# Nanobody design against an Anabaena NAD(+)--protein-arginine ADP-ribosyltransferase

Target sequence: MTPTETTYTKMLAQLEDLSGIQWRGDTLGEKAINYYAFFFGSINENLREGIANIHVGFVCDFIANLPNFEGITYRGIRVDDLSVIYARYKPGNIITEKAFTSSSELKAVGEKFAGLVPDLSTLHDKRASVMFKIHSKTGKAISNYSGGYGRQKEVLFKPNSSFLVLDLSEHDDHIEIELEQI

Starting nanobody, numbered sequentially along the chain: QVQLVESGGGLVQPGGSLRLSCAASGFTVEYSYMGWFRQDPGKEREFVAALLGFGRSTAYADSVKGRFTISRDNAKNTLYLQMNNPKPEDTAVYYCARLLRFDRSSGYVEIDYWGQGTQVTVSS

Modelled complex:
């Protein structure tokens, strides 16, 4: 093992002890994906703020070896200010995301994260719902490595992935934005 | 074995202050997502505040922003909610929770452990 791999092995073992969560997988890359499945919020916030973390390298190295998923994926978010969405996601714009982009092969999973499914454990939140429909070219299907979350059929895009905005449409309860990975 | 025990609830005057505590055992608060929720009788629980892993960022319900502060003491393995300038509408049972997953950008939350709750009453 390299010095970095030795450090990460020890770190993951400490995190198991401290969190009470066991990282499933035979390799460091598989364990990094399983860790990401629980702590993606913190990892992605750090990436948006330009804060390096050791998990990112192991996740990226692992998914680089996976086959590309070509097809439609869905991602749900909620936003405070729709004017920001309209300015950013004009058809023809190119968006580059500093963080990982998590998405799902299942539209229902995207709707869950957009707050469009009322029976979920979600925050009571007045933000507007946004649904992304993403035409994936090199996204990576990671459901076999997500531990207990494989049913979410996650497709993951690496940091600094770029997307062309194809369309923005208004619906009664959400904004739908169609993206093509480029 | 994970346990969450809230304390510090009680009666408080409008404009006063109150600090809720949540003593955790069976895991380390610093390396977990943690949150506070509240519930009026006969209503659904509502989100109050969350502390994201490693204490780097927080999230607050709009109704409490600027008045309530979530924090932790790693040495005591304890989560806090500082309630400043409480209003009668803040009257509720307050619950500490461990968030197995949390995503601020969607508001998605998955809770695996709840405390038993502590009553806060803000006099009208």
């Amino acid at each position: 093992m390299t010095p970095t791999e030795t450090t990460y092995t020890k770190m993951l073992a400490q995190l198991e002890d401290l969190s009470g969560i066991q990282w499933r997988g035979d390799t460091l890359g598989e364990k990094a994906i399983n860790y990401y499945a629980f702590f993606f919020g913190s990892i992605n916030e750090n990436l948006r703020e330009g804060i390096a973390n050791i998990h990112v390298g192991f996740v990226c190295d692992f998914i680089a070896n996976l086959p590309n998923f070509e097809g439609i994926t869905y991602r749900g978010i909620r936003v405070d200010d729709l004017s920001v969405i309209y300015a950013r996601y004009k058809p023809g714009n190119i968006i580059t995301e500093k963080a990982f982009t998590s998405s799902s092969e299942l539209k229902a999973v995207g709707e869950k994260f957009a707050g469009l499914v009322p029976d979920l454990s979600t925050l009571h939140d007045k933000r507007a719902s946004v649904m992304f429909k993403i035409h994936s070219k090199t996204g990576k299907a990671i459901s076999n490595y997500s531990g207990g979350y494989g049913r979410q059929k996650e497709v993951l895009f690496k940091p600094n992935s770029s997307f062309l905005v194809l369309d923005l449409s208004e619906h009664d309860d959400h904004i739908e934005i169609e993206l093509e990975q480029i | 074995q994970v346990q969450l025990v809230e304390s510090g609830g009680g009666l408080v005057q409008p404009g006063g202050s109150l600090r809720l505590s949540c003593a955790a055992s069976g895991f380390t608060v610093e390396y977990s997502y943690m949150g506070w929720f509240r519930q009026d009788p006969g209503k659904e629980r509502e989100f109050v505040a969350a502390l994201l892993g490693f204490g780097r960022s927080t999230a607050y319900a709009d109704s409490v922003k600027g008045r309530f502060t979530i924090s932790r003491d790693n040495a005591k393995n304890t989560l806090y909610l500082q309630m400043n300038n409480p209003k009668p509408e803040d009257t509720a049972v307050y619950y500490c929770a461990r968030l197995l997953r949390f995503d601020r950008s969607s508001g998605y939350v998955e809770i695996d452990y709840w405390g038993q709750g502590t009553q806060v009453t803000v006099s009208s």

All structures and binding effects described here were predicted by computation, and none was measured in a laboratory.

## CDR3 at Arg101

The first step combined Arg101Leu and Tyr108Leu in the binder's CDR3. Arg101 had hydrogen-bonded to the target's Gln152 and Ala37 backbone while lying against Phe38 and Tyr149, and Tyr108 had rested on the target's Lys112 and Phe113. Computed against the starting design, the pair was strongly negative for binding. The variant had no reliable bound structure and was dropped. Leucine offers neither arginine's hydrogen bonds nor tyrosine's flat ring, so either swap could have been responsible.

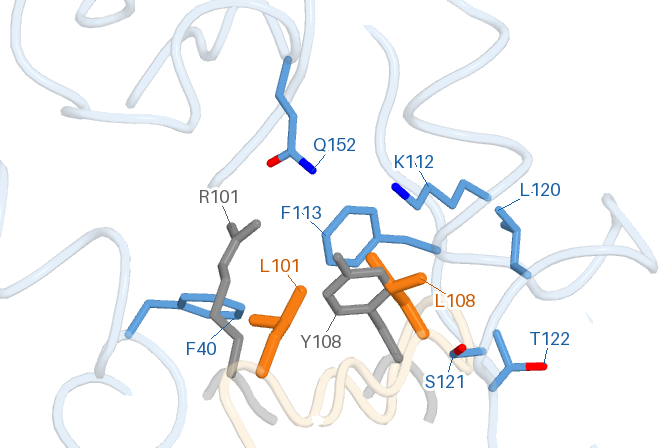
Arg101Leu and Tyr108Leu, laid onto the starting pose near the target's Phe40, Lys112, Phe113 and Gln152, with old side chains gray, new ones orange and target residues blue. Dashes in these pictures mark polar contacts in a single prediction; the text goes by what most predictions agree on, which may be fewer bonds.

The next step, again from the starting design, paired Arg101Tyr with Phe102Tyr. It replaced the same arginine along with its neighbor, which had touched the target's Leu123. The predicted effect was a much looser hold on the target, and no binding mode could be assigned with confidence. Tyrosine at 101 may have been unable to reproduce arginine's hydrogen bonds, though the extra hydroxyl at 102 could also have interfered.

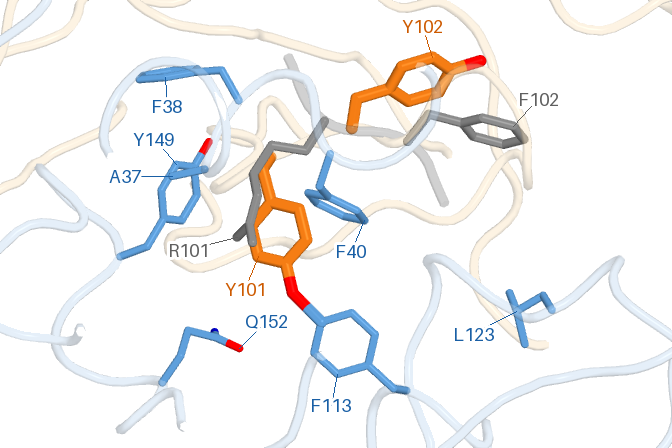
Arg101Tyr and Phe102Tyr, with the target's Ala37, Phe38, Leu123, Tyr149 and Gln152.

## CDR1 and CDR2 along the target's helices

Gly53Leu added a side chain in CDR2, where the glycine had only grazed the target's Ser42. I'd call this swap neutral for predicted binding. The leucine settled against the target's Phe39 and Ser42, so there appeared to be room for it, but the added contact brought no clear benefit. Gly53 stayed.

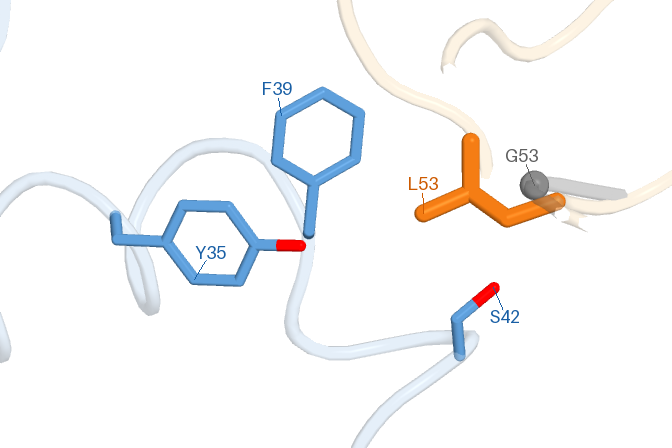
Gly53Leu, with the target's Tyr35, Phe39 and Ser42.

Thr28Phe changed a CDR1 residue that had lain against the target's Leu18 and shared a backbone-to-backbone hydrogen bond with it. With this swap, the binder's predicted affinity rose. Phe28 kept both interactions and found no new partner. A likely explanation is that a broad nonpolar ring covered the leucine better than a small, partly polar threonine. This variant became the parent, the design on which further swaps were made.

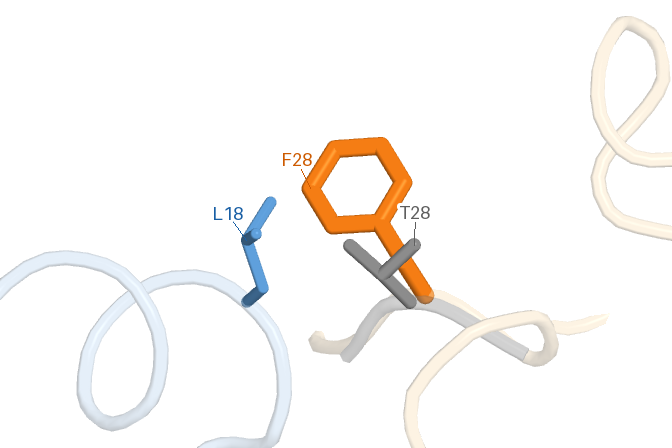
Thr28Phe beside the target's Leu18.

Phe54Leu removed a CDR2 ring that had sat against the target's Phe39. Compared with the parent, the computed result was flat for binding. Leu54 lost that contact and merely brushed the target's Tyr35, which suggested that the ring had contributed little in this setting. The parent kept Phe54.

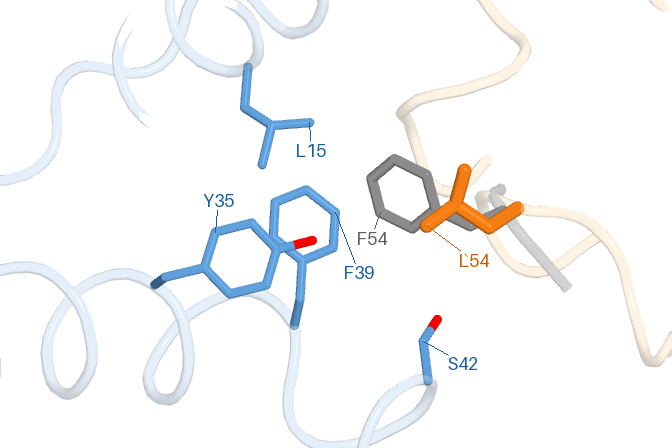
Phe54Leu, with the target's Leu15, Tyr35, Phe39 and Ser42.

## CDR3 from tip to base

The swap in the next step was Gly107Leu, at a CDR3 position whose backbone had hydrogen-bonded to that of the target's Leu123. The modelled hold on the target became looser. Leu107 preserved the bond and pressed against the target's Leu123, Asp125 and Arg127, while the binder's Glu44 gained a hydrogen bond to the target's His124. However, the binder's Phe102 came off Leu123, and its Arg104 lost a backbone hydrogen bond to Arg127. Making room for a side chain probably displaced the loop, and the glycine was retained.

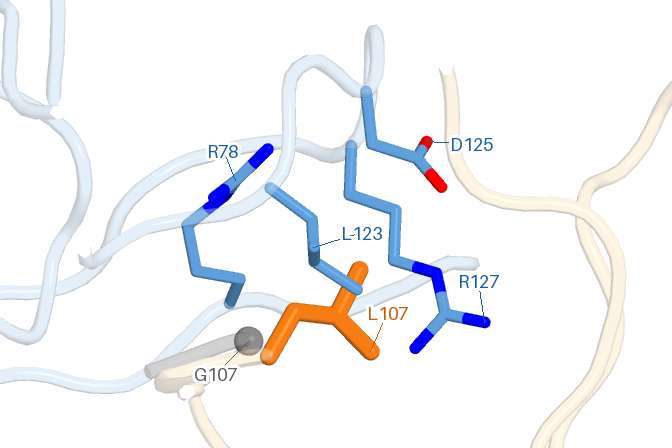
Gly107Leu, with the target's Arg78, Leu123, Asp125 and Arg127.

Tyr108Gly stripped away the CDR3 side chain that had rested on the target's Lys112 and Phe113. I'd call it a heavy loser for predicted binding, and it left no trustworthy complex to inspect. An aromatic ring suits both a neighboring phenylalanine and the hydrocarbon stem of a lysine, whereas glycine covers neither and makes a loop more flexible. This single swap pointed to Tyr108 as an important residue, consistent with the earlier pair that included Tyr108Leu.

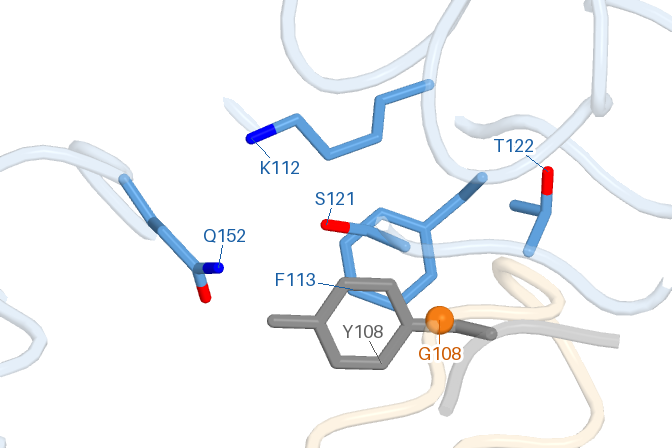
Tyr108Gly, laid onto the parent's pose near the target's Lys112, Phe113, Ser121 and Thr122.

Arg98Gly acted at the base of CDR3, where the arginine had hydrogen-bonded to the backbone of the target's Ser19. With this swap, predicted affinity fell sharply, and the binder's placement became uncertain. The long side chain may have both tethered the binder to that helix and supported CDR3 itself. Arg98 was kept.

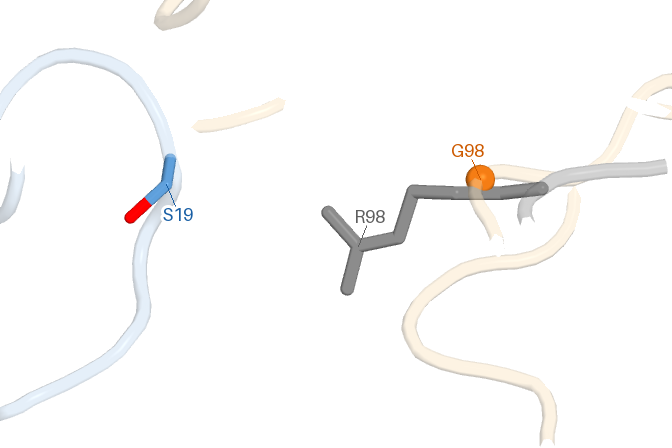
Arg98Gly near the target's Ser19.

Leu100Tyr and Arg101Ala were then made together in CDR3. Leu100 had nestled against the target's Ile21 and Phe38, beside Arg101 and its contacts with Ala37, Phe38, Tyr149 and Gln152. Computed against the parent, the pair was strongly negative for binding and gave no dependable pose. The tyrosine may have crowded a nonpolar site, while alanine removed the arginine's reach. Every variant lacking Arg101 had fared badly, but each carried a second swap, so the arginine's own contribution remained unresolved.

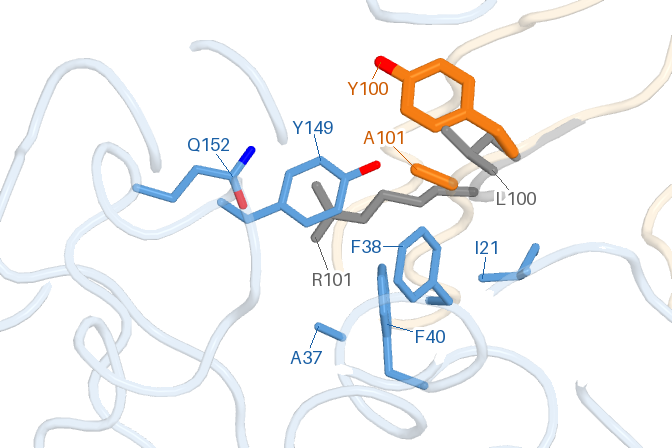
Leu100Tyr and Arg101Ala, laid onto the parent's pose near the target's Ile21, Ala37, Phe38 and Tyr149.

## CDR1 side chains

The next swap was Phe27Leu, at a CDR1 residue that had made only slight contact with the target's Leu18 and Ser19. The predicted hold on the target became tighter. Leu27 touched the same residues just as lightly, so the contacts did not explain the gain, although a subtle change in how CDR1 sat is possible. The swap was carried forward, giving a parent with Leu27 and Phe28.

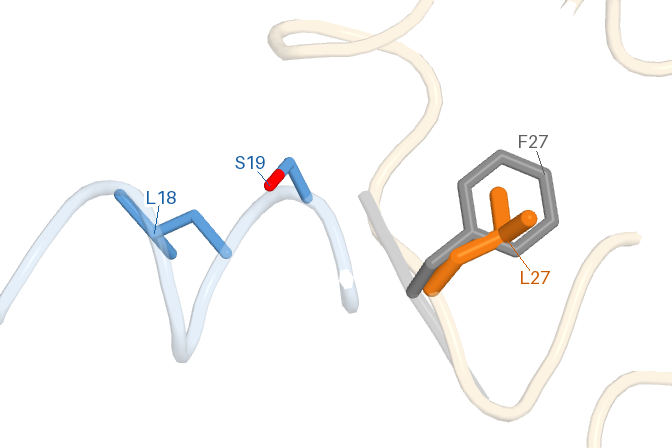
Phe27Leu, with the target's Leu18 and Ser19.

Tyr33Ser shortened a CDR1 side chain that had lain against the target's Phe39 and Ser42 and hydrogen-bonded to the Ser42 backbone. I'd call it a major loser for modelled binding. No convincing bound arrangement emerged, and the swap was discarded. Serine retained a hydroxyl, but it was probably too short to reach the target's backbone and had no ring to set against Phe39.

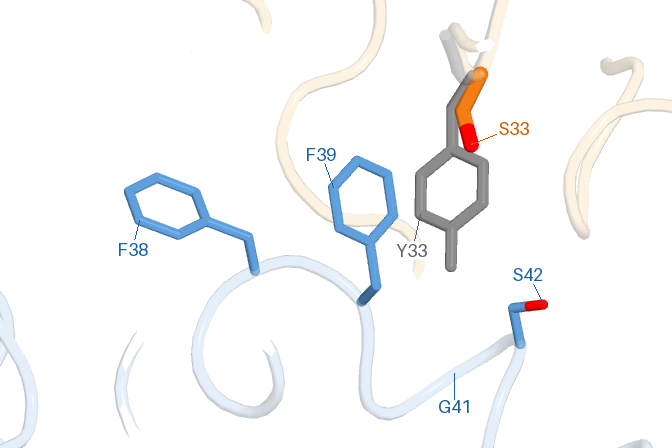
Tyr33Ser, laid onto the parent's pose near the target's Phe38, Phe39, Gly41 and Ser42.

Tyr31Thr replaced the CDR1 ring that had covered the target's Leu15 and Leu18. With threonine there, expected affinity dropped steeply, and the complex could not be modelled with confidence. The short, branched side chain presumably could not span this nonpolar stretch of helix. Tyr31 remained in the parent.

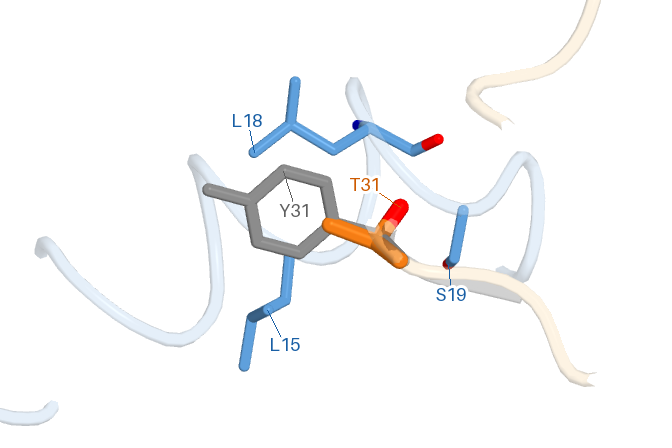
Tyr31Thr, laid onto the parent's pose near the target's Leu15, Leu18 and Ser19.

## CDR3 and CDR2 near the target's Leu123 and Phe39

One step combined Phe54Ser in CDR2 with Gly107Glu in CDR3. In this parent, Phe54 had leaned on the target's Phe39, and Gly107 had skimmed its Arg78, Leu123 and Arg127. Relative to the parent, the pair was computed to be strongly negative for binding, with no credible pose. Glutamate might seem suited to the nearby arginines, but it may have disturbed the loop, as leucine apparently had. Serine also removed the nonpolar character at 54, and the two effects could not be separated.

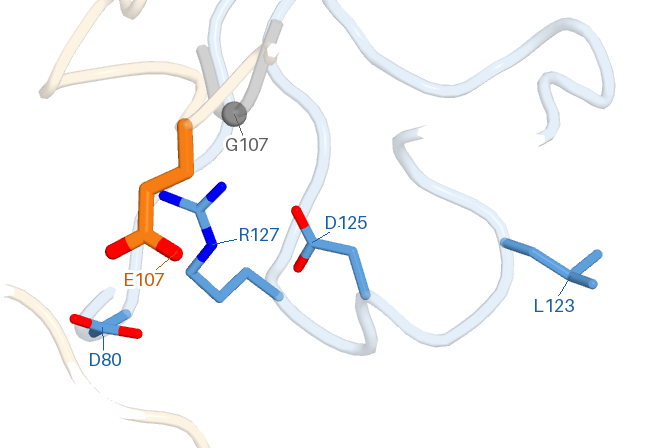
Gly107Glu, with the target's Asp80, Leu123, Asp125 and Arg127.

Val109Lys changed a CDR3 residue that had fitted against the target's Thr122 and Leu123. The predicted grip on the target became far looser, and the binder had no well-defined position. A long, charged side chain was probably a poor match for a spot where compact valine had met a leucine. The valine was kept.

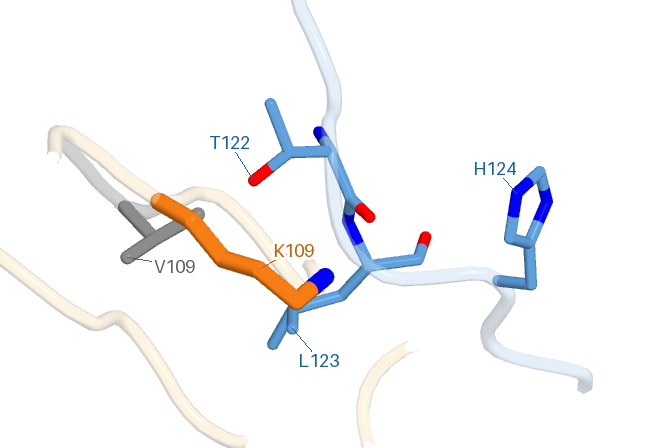
Val109Lys, laid onto the parent's pose near the target's Thr122, Leu123 and His124.

## CDR2 and its neighbors around the target's Phe38 to Glu45

Tyr33His in CDR1 was paired with Phe54Leu in CDR2. Both original rings had touched the target's Phe39, and Tyr33 had also contacted Ser42 and hydrogen-bonded to its backbone. I'd call the pair a big winner for predicted binding, and it became the new parent. His33 stayed against Phe39 but hydrogen-bonded to the backbone of the target's Phe38, and Leu54 also lay against Phe39. The binder's Leu52 came to rest on the target's Gly41 and Ser42, and its Arg56 gained a backbone hydrogen bond to Glu45.

The gain came despite the loss of several binder contacts: Phe28's backbone bond to Leu18, Phe102's contact with Leu123 and Arg104's salt bridge with Glu45. The smaller side chains may have let CDR2 approach the helix more closely, with histidine, unlike serine, still supplying a ring and enough reach for a hydrogen bond. Phe54Leu alone had been neutral in an earlier parent, which hinted at a role for His33. Histidine was never tried alone, however, so the credit belonged to the pair.

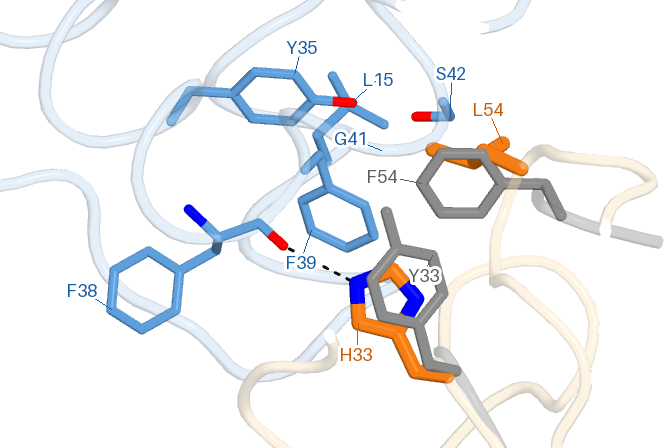
Tyr33His and Phe54Leu, with the target's Phe38, Phe39, Gly41 and Ser42.

Gly55Leu introduced a side chain at a CDR2 position that had lightly touched the target's Ser42 and Glu45. With this swap, the computed affinity fell. Leu55 made fuller contact with both residues, and the binder's Phe28 regained its backbone bond to Leu18. However, the binder's Leu52 left Gly41 and Ser42, and its Arg56 lost the backbone bond to Glu45. The added bulk seemed to undo the close fit of CDR2, so Gly55 stayed.

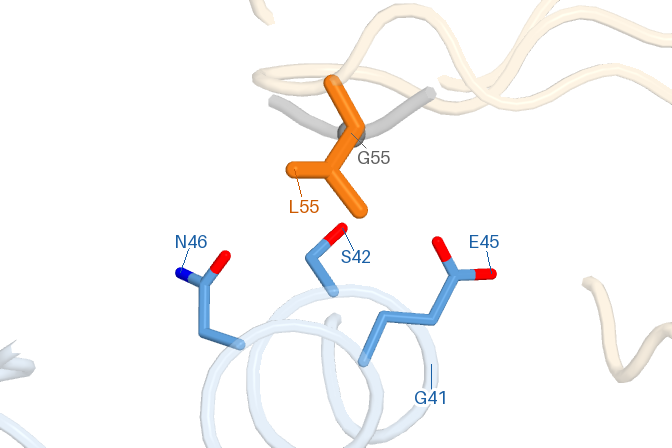
Gly55Leu, with the target's Gly41, Ser42, Glu45 and Asn46.

Leu100Ala trimmed the CDR3 side chain that had sat against the target's Ile21 and Phe38. Computed against the parent, it was negative for binding. Ala100 no longer reached Ile21 and only brushed Phe38, probably leaving this nonpolar site underfilled. Elsewhere, the binder's Arg104 took over from its Lys65 in a salt bridge with the target's Asp80, but also came close to the like-charged Arg127. The binder's Ser105 and Tyr108 lost contact with Ile77 and Thr122, respectively, although Phe28's backbone bond returned. Leu100 was retained.

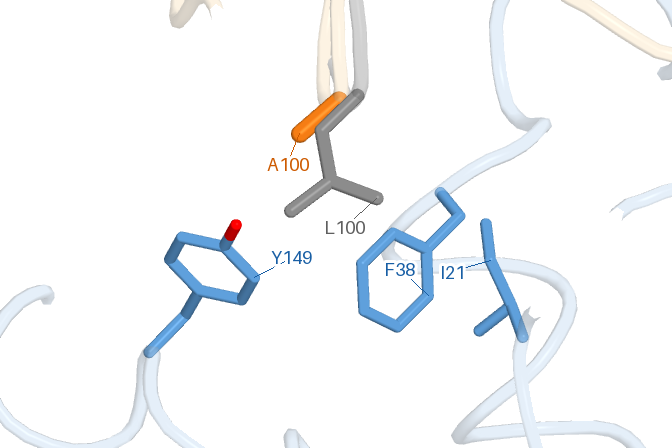
Leu100Ala, with the target's Ile21, Phe38 and Tyr149.

The swap Leu52Tyr enlarged the CDR2 residue that had rested on the target's Gly41 and Ser42. The modelled hold became much looser. Tyr52 instead lay against the target's Glu45 and hydrogen-bonded to it, while the binder's Leu54 lost Phe39 and its Arg56 lost both packing and a backbone bond with Glu45. Phe28's backbone bond reappeared, again without rescuing the design. The tyrosine was probably too large for the space beside the helix and pushed CDR2 away.

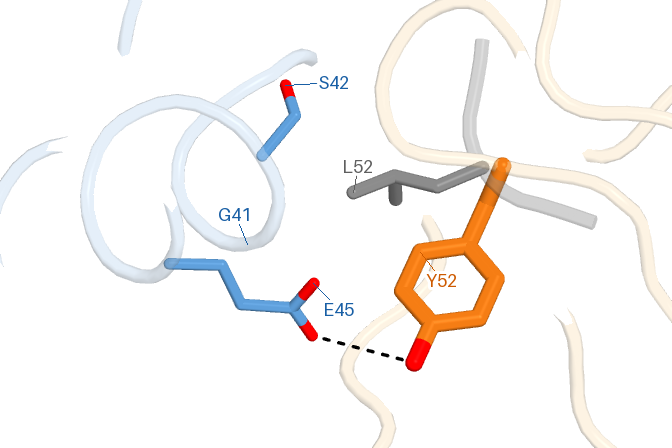
Leu52Tyr, with the target's Gly41, Ser42 and Glu45.

## The resulting interface

The best design overall carried Phe27Leu, Thr28Phe, Tyr33His and Phe54Leu. It was predicted to bind far better than the starting nanobody, and its interface was modelled with confidence.

Final sequence: QVQLVESGGGLVQPGGSLRLSCAASGLFVEYSHMGWFRQDPGKEREFVAALLGLGRSTAYADSVKGRFTISRDNAKNTLYLQMNNPKPEDTAVYYCARLLRFDRSSGYVEIDYWGQGTQVTVSS

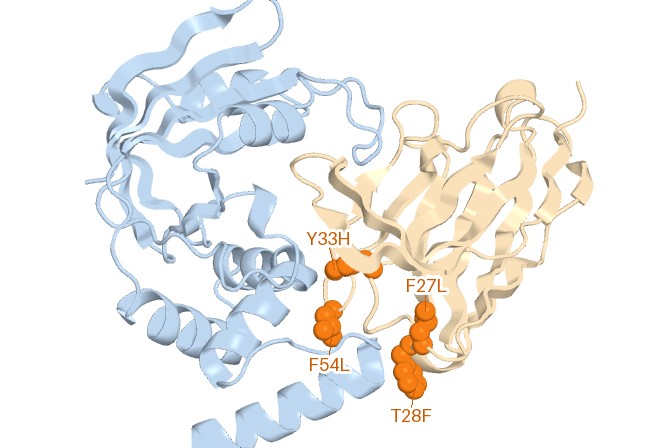
The whole final complex, with the target pale blue, the binder pale orange and the side chains that differ from the start shown as orange spheres.

## What the target wants from a binder

The predictions favored nonpolar cover for the target's helices. The binder's Phe28 and Tyr31 supplied rings over Leu15 and Leu18, and its Leu100 filled the site at Ile21 and Phe38. Around the target's Phe39 to Ser42, the preferred arrangement was His33 together with Leu54, alongside Leu52. Leucine was also favored at binder position 27, for reasons the contacts left unclear.

In CDR3, the predictions favored an aromatic residue at 108 against the target's Lys112 and Phe113, a compact nonpolar one at 109 against Leu123, and arginine at 98 reaching the Ser19 backbone. Arg101 also looked worth keeping, though that evidence came only from paired swaps. The binder's Arg56 and Lys65 met the target's acidic Glu45, Glu49 and Asp80, and its framework Phe37 and Phe47 touched Leu123, but none of these positions was varied.

The predictions argued against small side chains at binder positions 31, 33, 98, 100 and 108, lysine at 109, and extra bulk at 52 or in place of the glycines at 55 and 107. A new contact was not favorable in itself, since the swaps that gained one while disrupting their neighbors' fit were predicted to weaken binding.